# Reading a nanobody interface with a bacterial transcriptional regulator

The target is a bacterial transcriptional regulator, or possibly one domain of it. The site is a helical surface mixing charged, polar and hydrophobic residues.

Target sequence: MHDRSEAIHRLKIVEGHIRGIQKMLEEDAYCIDVIRQIQAVQSSLNKVSTLLLEQHLNSCVITAVQGEDPKERERVLKEISDVFEAATRV

Starting nanobody: QVQLVESGGGLVQPGGSLRLSCAASRSIKSYQALGWYRQAPGKERESVASHGVADVTDYADSVKGRFTISRDNAKNTVYLQMNSLKPEDTAVYYCTTFDLASGEESWGQGTQVTVSS

Here is the predicted structure of the unmutated complex.
């Protein structure tokens, strides 16, 4: 079972920050300042994705790779490849 | 790395007030979320108040209307004004910063607040 409390913690902080960005726009803040805050949110969300992937690798992948079912092992490795490809697309 | 030092805790009677201070060793940046957490004996640490960009604040329901978080950027200091204190507010209070860009989180050592008649 994955422990998701750290990801939820980070997302709660991000949620508050997004409300701050909305307020900046309502108050006509300088656009570059807004963009910098948006970039901070993007960085934080990327770290949440990385955290979830690492938890997946440490829990599910180790079990599947060490298990006795070659088809499940192949399925999990394919899933990791797909997630990694999506994460590095840019 | 930001170092945080809390002060202002102590013993106070129910209904009383305290102002906690948190001195930061460096300038607090706009992409750093600020917070106060508390941990009562035998309980898990809980969020009390947060302060973010554009002065957006959030409070736990149990303290809303009684506690106010604020910051003084010139002094690199975060405050928690605690009014109408109740025995259930007794806890060690921790100041925190969270850097959204780096993912780094910093915590102070805590200051004890005791509300007892």
């Amino acid at each position: 079972m994955h422990d998701r409390s750290e990801a939820i913690h980070r997302l709660k902080i991000v949620e508050g920050h997004i409300r701050g960005i909305q307020k900046m726009l309502e108050e006509d803040a300088y656009c570059i300042d807004v963009i910098r805050q948006i970039q901070a949110v993007q960085s934080s969300l990327n770290k949440v994705s990385t955290l979830l992937l690492e938890q997946h690798l440490n829990s599910c992948v180790i079990t599947a790779v060490q298990g006795e079912d070659p088809k499940e092992r192949e399925r999990v490795l394919k899933e990791i490849s797909d997630v990694f490809e999506a994460a590095t697309r840019v | 790395q930001v170092q945080l030092v809390e002060s202002g805790g102590g013993l106070v009677q129910p209904g009383g007030s305290l102002r906690l201070s948190c001195a930061a060793s460096r300038s607090i940046k706009s992409y750093q979320a600020l917070g106060w957490y508390r941990q009562a004996p035998g309980k898990e640490r809980e969020s009390v108040a947060s302060h973010g960009v554009a002065d957006v604040t959030d409070y736990a329901d149990s303290v809303k209307g009684r506690f106010t978080i604020s910051r003084d950027n010139a002094k690199n200091t975060v405050y928690l004004q605690m009014n109408s204190l109740k025995p259930e507010d007794t806890a060690v209070y921790y100041c925190t910063t969270f850097d959204l860009a780096s993912g780094e989180e910093s915590w102070g050592q805590g200051t004890q607040v005791t509300v007892s008649s």

Every structure and binding effect described here comes from computation, not measurement. Numbering is sequential along each chain, not by an antibody scheme. Replacements are always in the binder, mainly a matter of its loops CDR1 to CDR3, and each variant is built on and compared with the running best.

## 1. F98Q

Binder Phe98, in CDR3, rests against target Arg10 and Ile13. What happens with glutamine here?

Prediction: A large loss, with no reliable binding pose. A flexible amide probably cannot cover isoleucine and the arginine's hydrocarbon stem as a flat ring does.

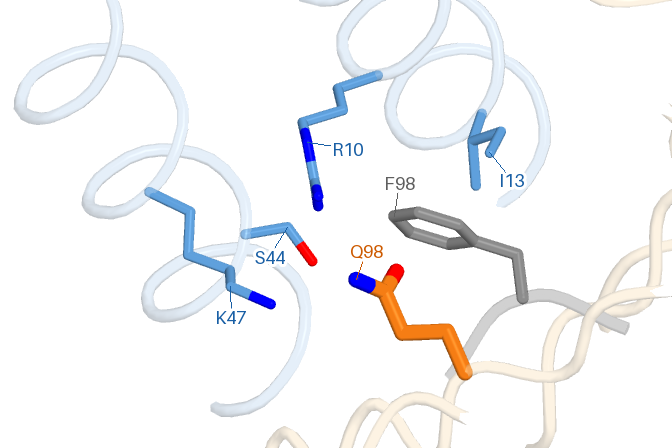
F98Q near target Arg10 and Ile13, with the old side chain gray, the new one orange and target residues blue. Here and below, any dashes link polar atoms that lie close in one sampled model; some don't hold up in repeat predictions, and the text doesn't count them.

## 2. L100D

Leu100, in CDR3, nestles among target Ile13, Val14, His17, Ala40 and Ser44. How does aspartate fare?

Prediction: It underperforms in silico, and the binder's placement becomes uncertain. Stripping water from a carboxylate is likely costly in this largely nonpolar hollow.

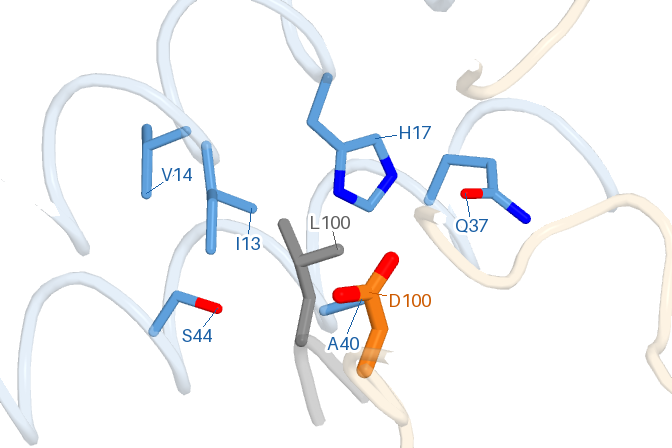
L100D with target Ile13, Val14, His17 and Ala40.

## 3. A54Y

Ala54, in CDR2, lies against target Gly20 and Lys23, and its backbone hydrogen-bonds to the lysine. What does tyrosine do?

Prediction: It is expected to impair binding severely, leaving no convincing pose. Glycine lets the loop approach the helix closely, so there may be no room for a ring.

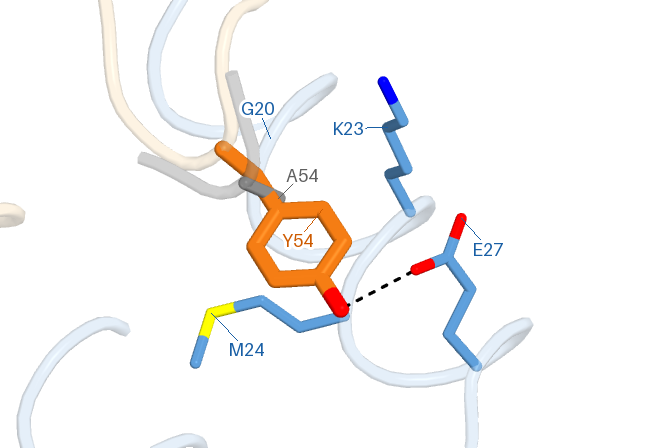
A54Y beside target Gly20 and Lys23.

## 4. L100K

Leu100 occupies the hollow around target Ile13, Val14 and Ala40. How does lysine compare?

Prediction: The loss is large, and the complex cannot be placed with confidence. Both charges have now fared poorly, suggesting that the hollow prefers uncharged hydrocarbon.

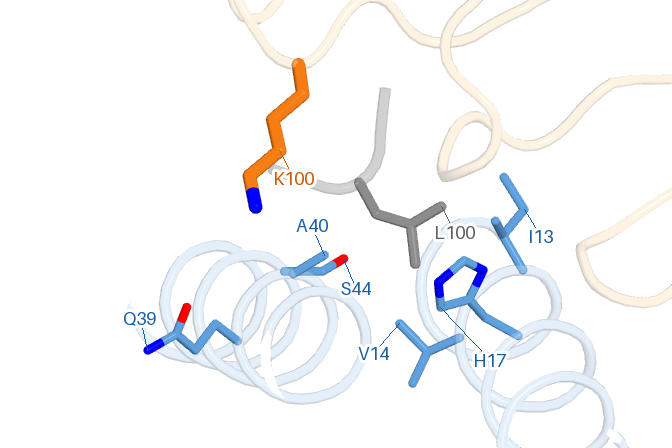
L100K laid onto the earlier design's pose, near target Ile13, Val14 and Ala40.

## 5. D58R/S102P

Asp58, in CDR2, forms a salt bridge with target Arg19, while Ser102, in CDR3, has no lasting contact. What follows from arginine and proline?

Prediction: The variant underperforms badly, with no dependable pose. Arg58 might repel Arg19, and proline might distort CDR3; their effects cannot be separated.

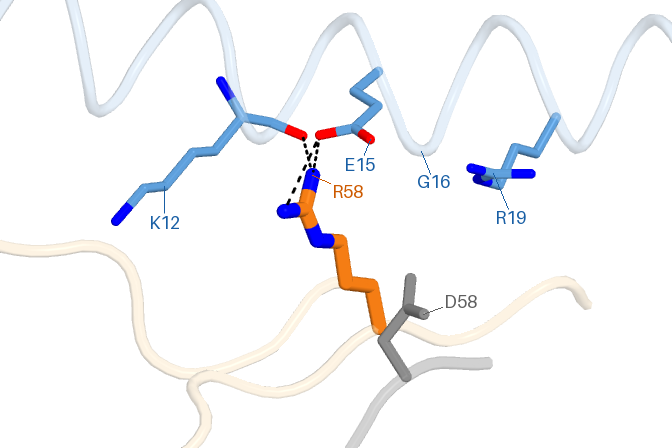
D58R near target Arg19.

## 6. A101Q

Ala101, in CDR3, hydrogen-bonds through its backbone to target Ser43. Does glutamine change anything?

Prediction: A gain, so A101Q enters the running best. The backbone bond persists, and the binder's framework residue Tyr37 gains a hydrogen bond to target His9. Glutamine adds no contact itself, so a small adjustment of the pose may be responsible.

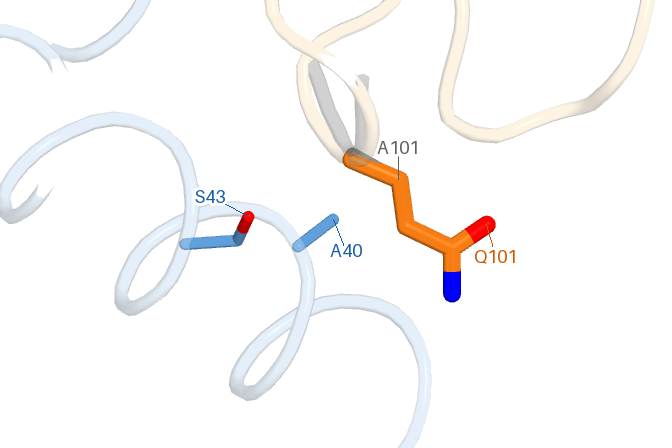
A101Q beside target Ala40 and Ser43.

## 7. Y31W/L100K

Tyr31, in CDR1, grazes target His17, Gln37 and Ala40. Leu100 fills its hollow and now shares a backbone hydrogen bond with target Ser44. How do tryptophan and lysine fare together?

Prediction: A large loss, without a trustworthy pose. L100K did similar damage alone, so little is learned about tryptophan.

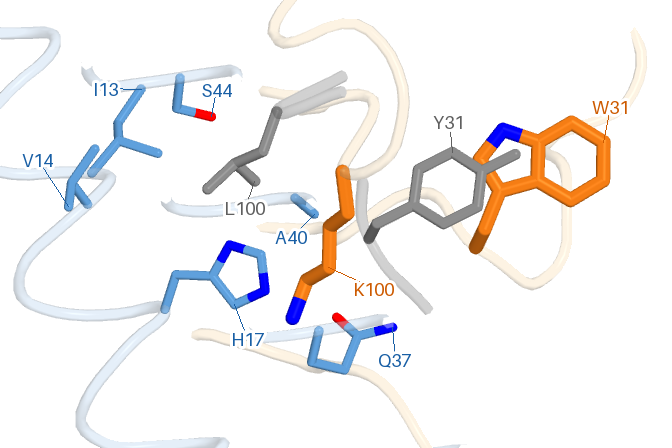
Y31W/L100K with target Ile13, Val14, His17, Gln37 and Ala40.

## 8. V53A

Val53, in CDR2, covers target His17, Gly20 and Met24. What does shortening it to alanine do?

Prediction: The replacement is predicted to impair binding. Ala53 keeps His17 and Gly20 but no longer reaches Met24. Binder Leu100 picks up target Val41, apparently too little to compensate.

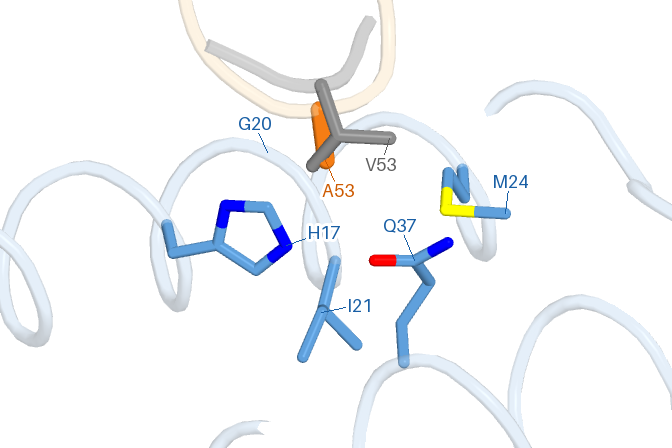
V53A facing target His17, Gly20 and Met24.

## 9. D58Y/F98Q

Asp58 pairs with target Arg19, and Phe98 lies on target Arg10 and Ile13. What do tyrosine and glutamine bring?

Prediction: The pair falls far behind in silico, and no clear pose emerges. Tyrosine cannot form the salt bridge, but F98Q could account for the loss alone.

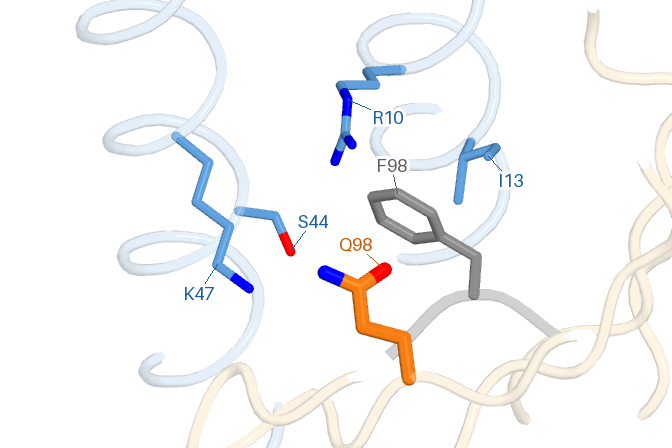
F98Q near target Arg10 and Ile13.

## 10. A33R

Ala33, in CDR1, only brushes target Ile13. How is arginine received?

Prediction: It outperforms alanine in silico, and A33R is carried forward. Arg33 stretches across target Ile13, Gly16 and His17 and hydrogen-bonds to the Gly16 backbone. Its length probably fills space that alanine leaves empty. Binder Leu100 still bonds to target Ser44, though no longer backbone to backbone.

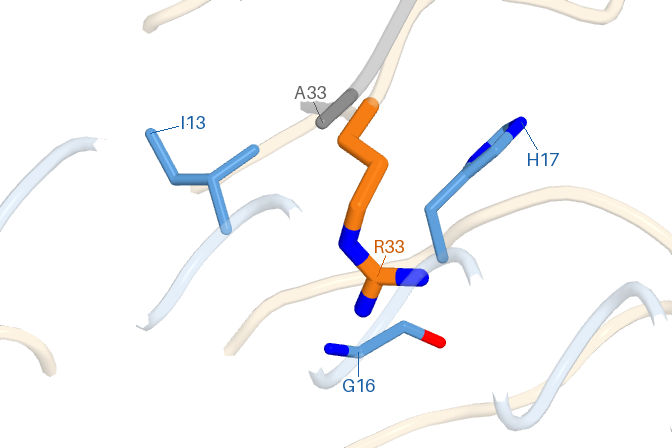
A33R with target Ile13, Gly16 and His17.

## 11. G103N

Gly103, in CDR3, makes a backbone hydrogen bond to target Arg10. What does asparagine do?

Prediction: Essentially no change, so the running best keeps glycine. Asn103 hydrogen-bonds to target Arg10 and Ser43 and leans on Lys47, while binder Leu100 loses its bond to Ser44. These changes may cancel, and polar bonds often just replace bonds to water.

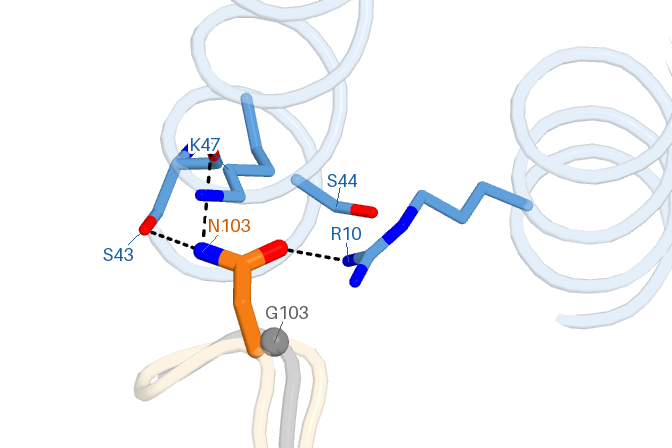
G103N among target Arg10, Ser43, Ser44 and Lys47.

## 12. R33A/A54G

Arg33 spans target Ile13, Gly16 and His17, while Ala54 touches and hydrogen-bonds to target Lys23. What happens when both shrink?

Prediction: A loss. Ala33 hardly reaches Ile13, and Gly54 keeps the backbone bond but stops packing against Lys23. Undoing the earlier gain at position 33 could explain this, leaving glycine's share uncertain.

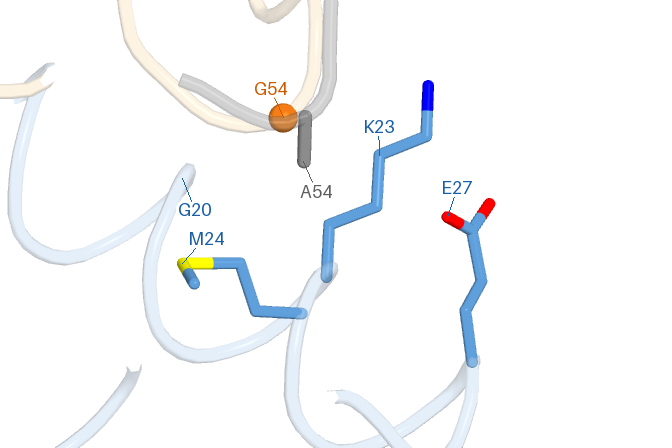
A54G beside target Gly20 and Lys23.

## 13. S102Y/E105T

In CDR3, Ser102 skims target Lys47. Glu105 lies against target His9 and hydrogen-bonds to it, while sitting near the like-charged Glu6. How do tyrosine and threonine compare?

Prediction: The variant underperforms in silico. Neither new residue holds a contact, and binder Leu100 loses its bond to target Ser44. Losing His9 may outweigh any relief from repulsion, although Tyr102 could also contribute.

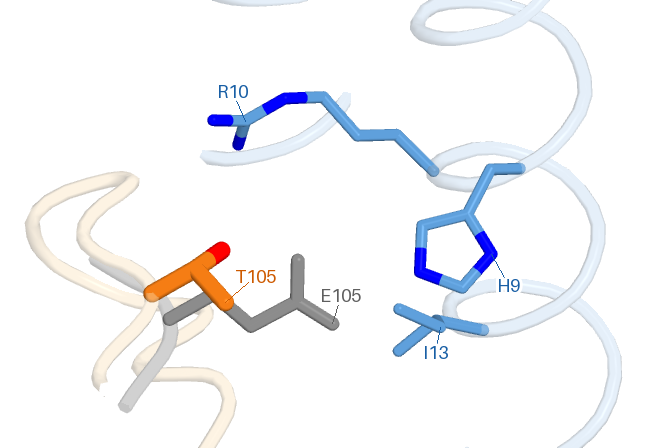
E105T near target His9, Arg10 and Ile13.

## 14. Y31L

Tyr31 makes only glancing contact with target His17, Gln37 and Ala40. What does leucine do here?

Prediction: It is predicted to impair binding greatly. Leu31 holds no contact, binder Ser30 and Val53 both lose target Gln37, and binder Gln32 moves against His17. Tyrosine's light contacts do not explain so large an effect; leucine may shift CDR1.

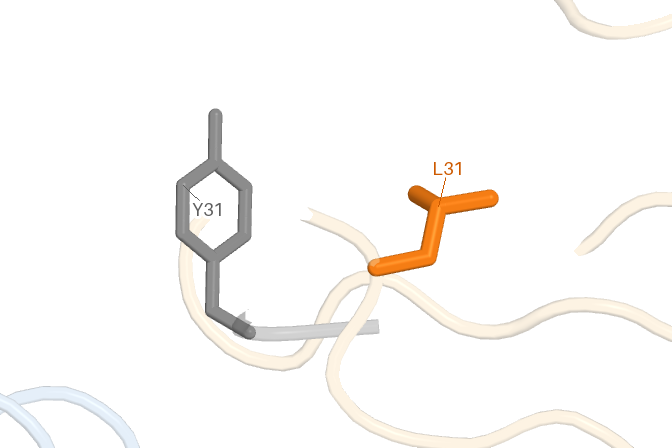
Y31L, with the old binder laid onto the new pose and no target residue close enough to draw.

## 15. Q101L

Gln101 holds target Ser43 through a backbone hydrogen bond. Does leucine make a difference?

Prediction: The two are about level, and glutamine stays. Leu101 makes the same bond, as alanine did, so glutamine's earlier advantage probably does not depend on its amide.

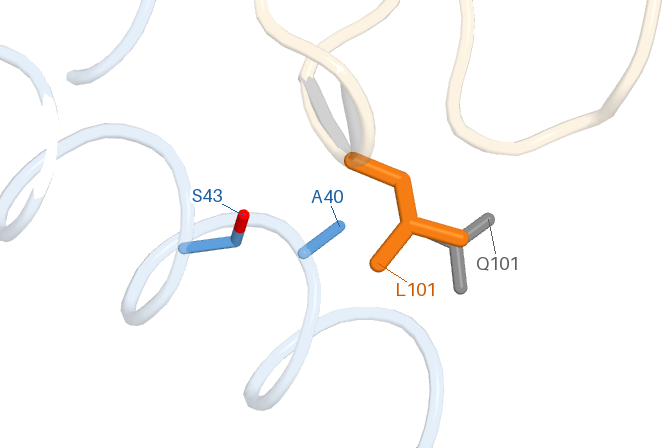
Q101L beside target Ala40 and Ser43.

## 16. S30Y/D58E

Ser30, in CDR1, hydrogen-bonds to target Gln37, and Asp58 pairs with target Arg19. What comes of tyrosine and glutamate?

Prediction: A large loss. Glu58 preserves the salt bridge, but Tyr30 finds no stable partner. Binder Arg33 loses its bond to Gly16, Val53 leaves Gln37, Val56 leaves Arg19, and Gln32 settles on His17. Either larger side chain could be displacing the loops.

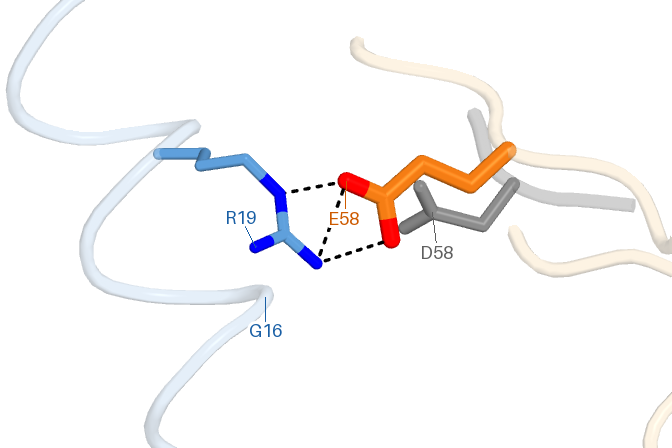
D58E near target Gly16 and Arg19.

## 17. Y31N/G52Y

Tyr31 lightly touches target His17, Gln37 and Ala40, and Gly52, in CDR2, has no consistent contact. How do asparagine and tyrosine fare?

Prediction: Together they are predicted to improve binding, and both are kept. Asn31 retains the light contacts, while Tyr52 covers target Ile13, Gly16 and His17. Binder Arg33 gives up Gly16, and Tyr37 no longer rests on target His9. The ring plausibly suits the flat patch at Gly16, but neither replacement is tested alone.

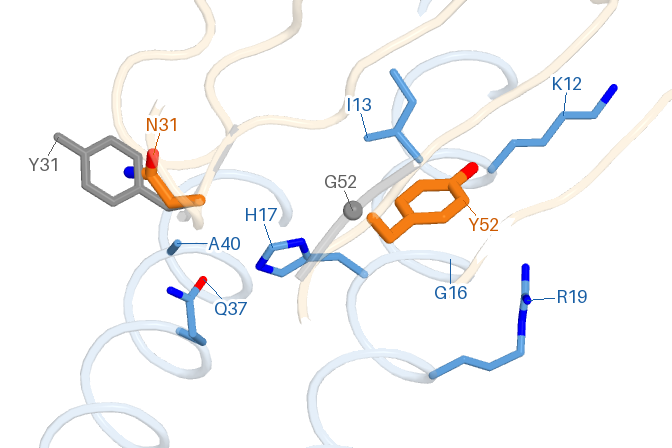
Y31N/G52Y with target Ile13, Gly16, His17, Gln37 and Ala40.

## The final design

The overall best carries Y31N/A33R/G52Y/A101Q. It shows a large predicted gain over the start, and its modelled interface is moderately confident.

Final nanobody: QVQLVESGGGLVQPGGSLRLSCAASRSIKSNQRLGWYRQAPGKERESVASHYVADVTDYADSVKGRFTISRDNAKNTVYLQMNSLKPEDTAVYYCTTFDLQSGEESWGQGTQVTVSS

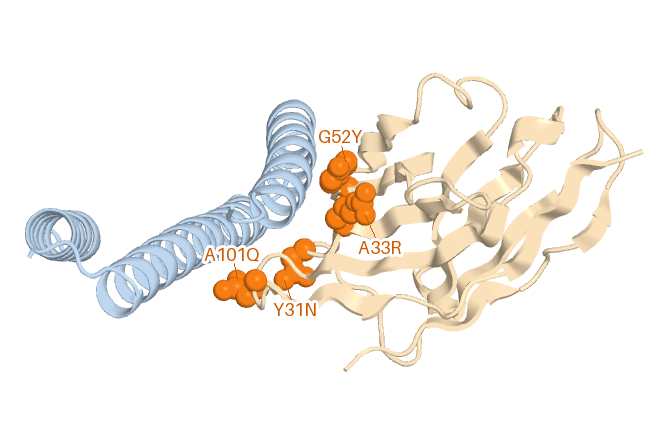
The final complex, with the target pale blue, the binder pale orange and side chains that differ from the start as orange spheres.

## What this target wants from a binder

The predictions favor hydrophobic coverage of the helix running from target Arg10 to Met24. Binder Phe98 supplies a ring against Arg10 and Ile13, Leu100 fills the neighboring hollow, and Val53 reaches Met24. The patch at target Ile13, Gly16 and His17 welcomes a large side chain, first binder Arg33 and then, alongside Asn31, Tyr52. Near target Gly20 and Lys23, the modelled fit favors a small residue such as binder Ala54, with Val56 packing nearby.

Polar contacts surround this core: binder Ser30 with target Gln37, Asp58 with Arg19, and Glu105 with His9. They seem worth keeping, though each is only replaced in combination. Position 101 binds through its backbone and accepts glutamine or leucine, while extra hydrogen bonds at 103 bring no predicted benefit.

The predictions disfavor charge at binder position 100, glutamine at 98, a bulky ring at 54, alanine at 53 and leucine at 31, where even a lightly touching residue appears to influence its neighbors' fit.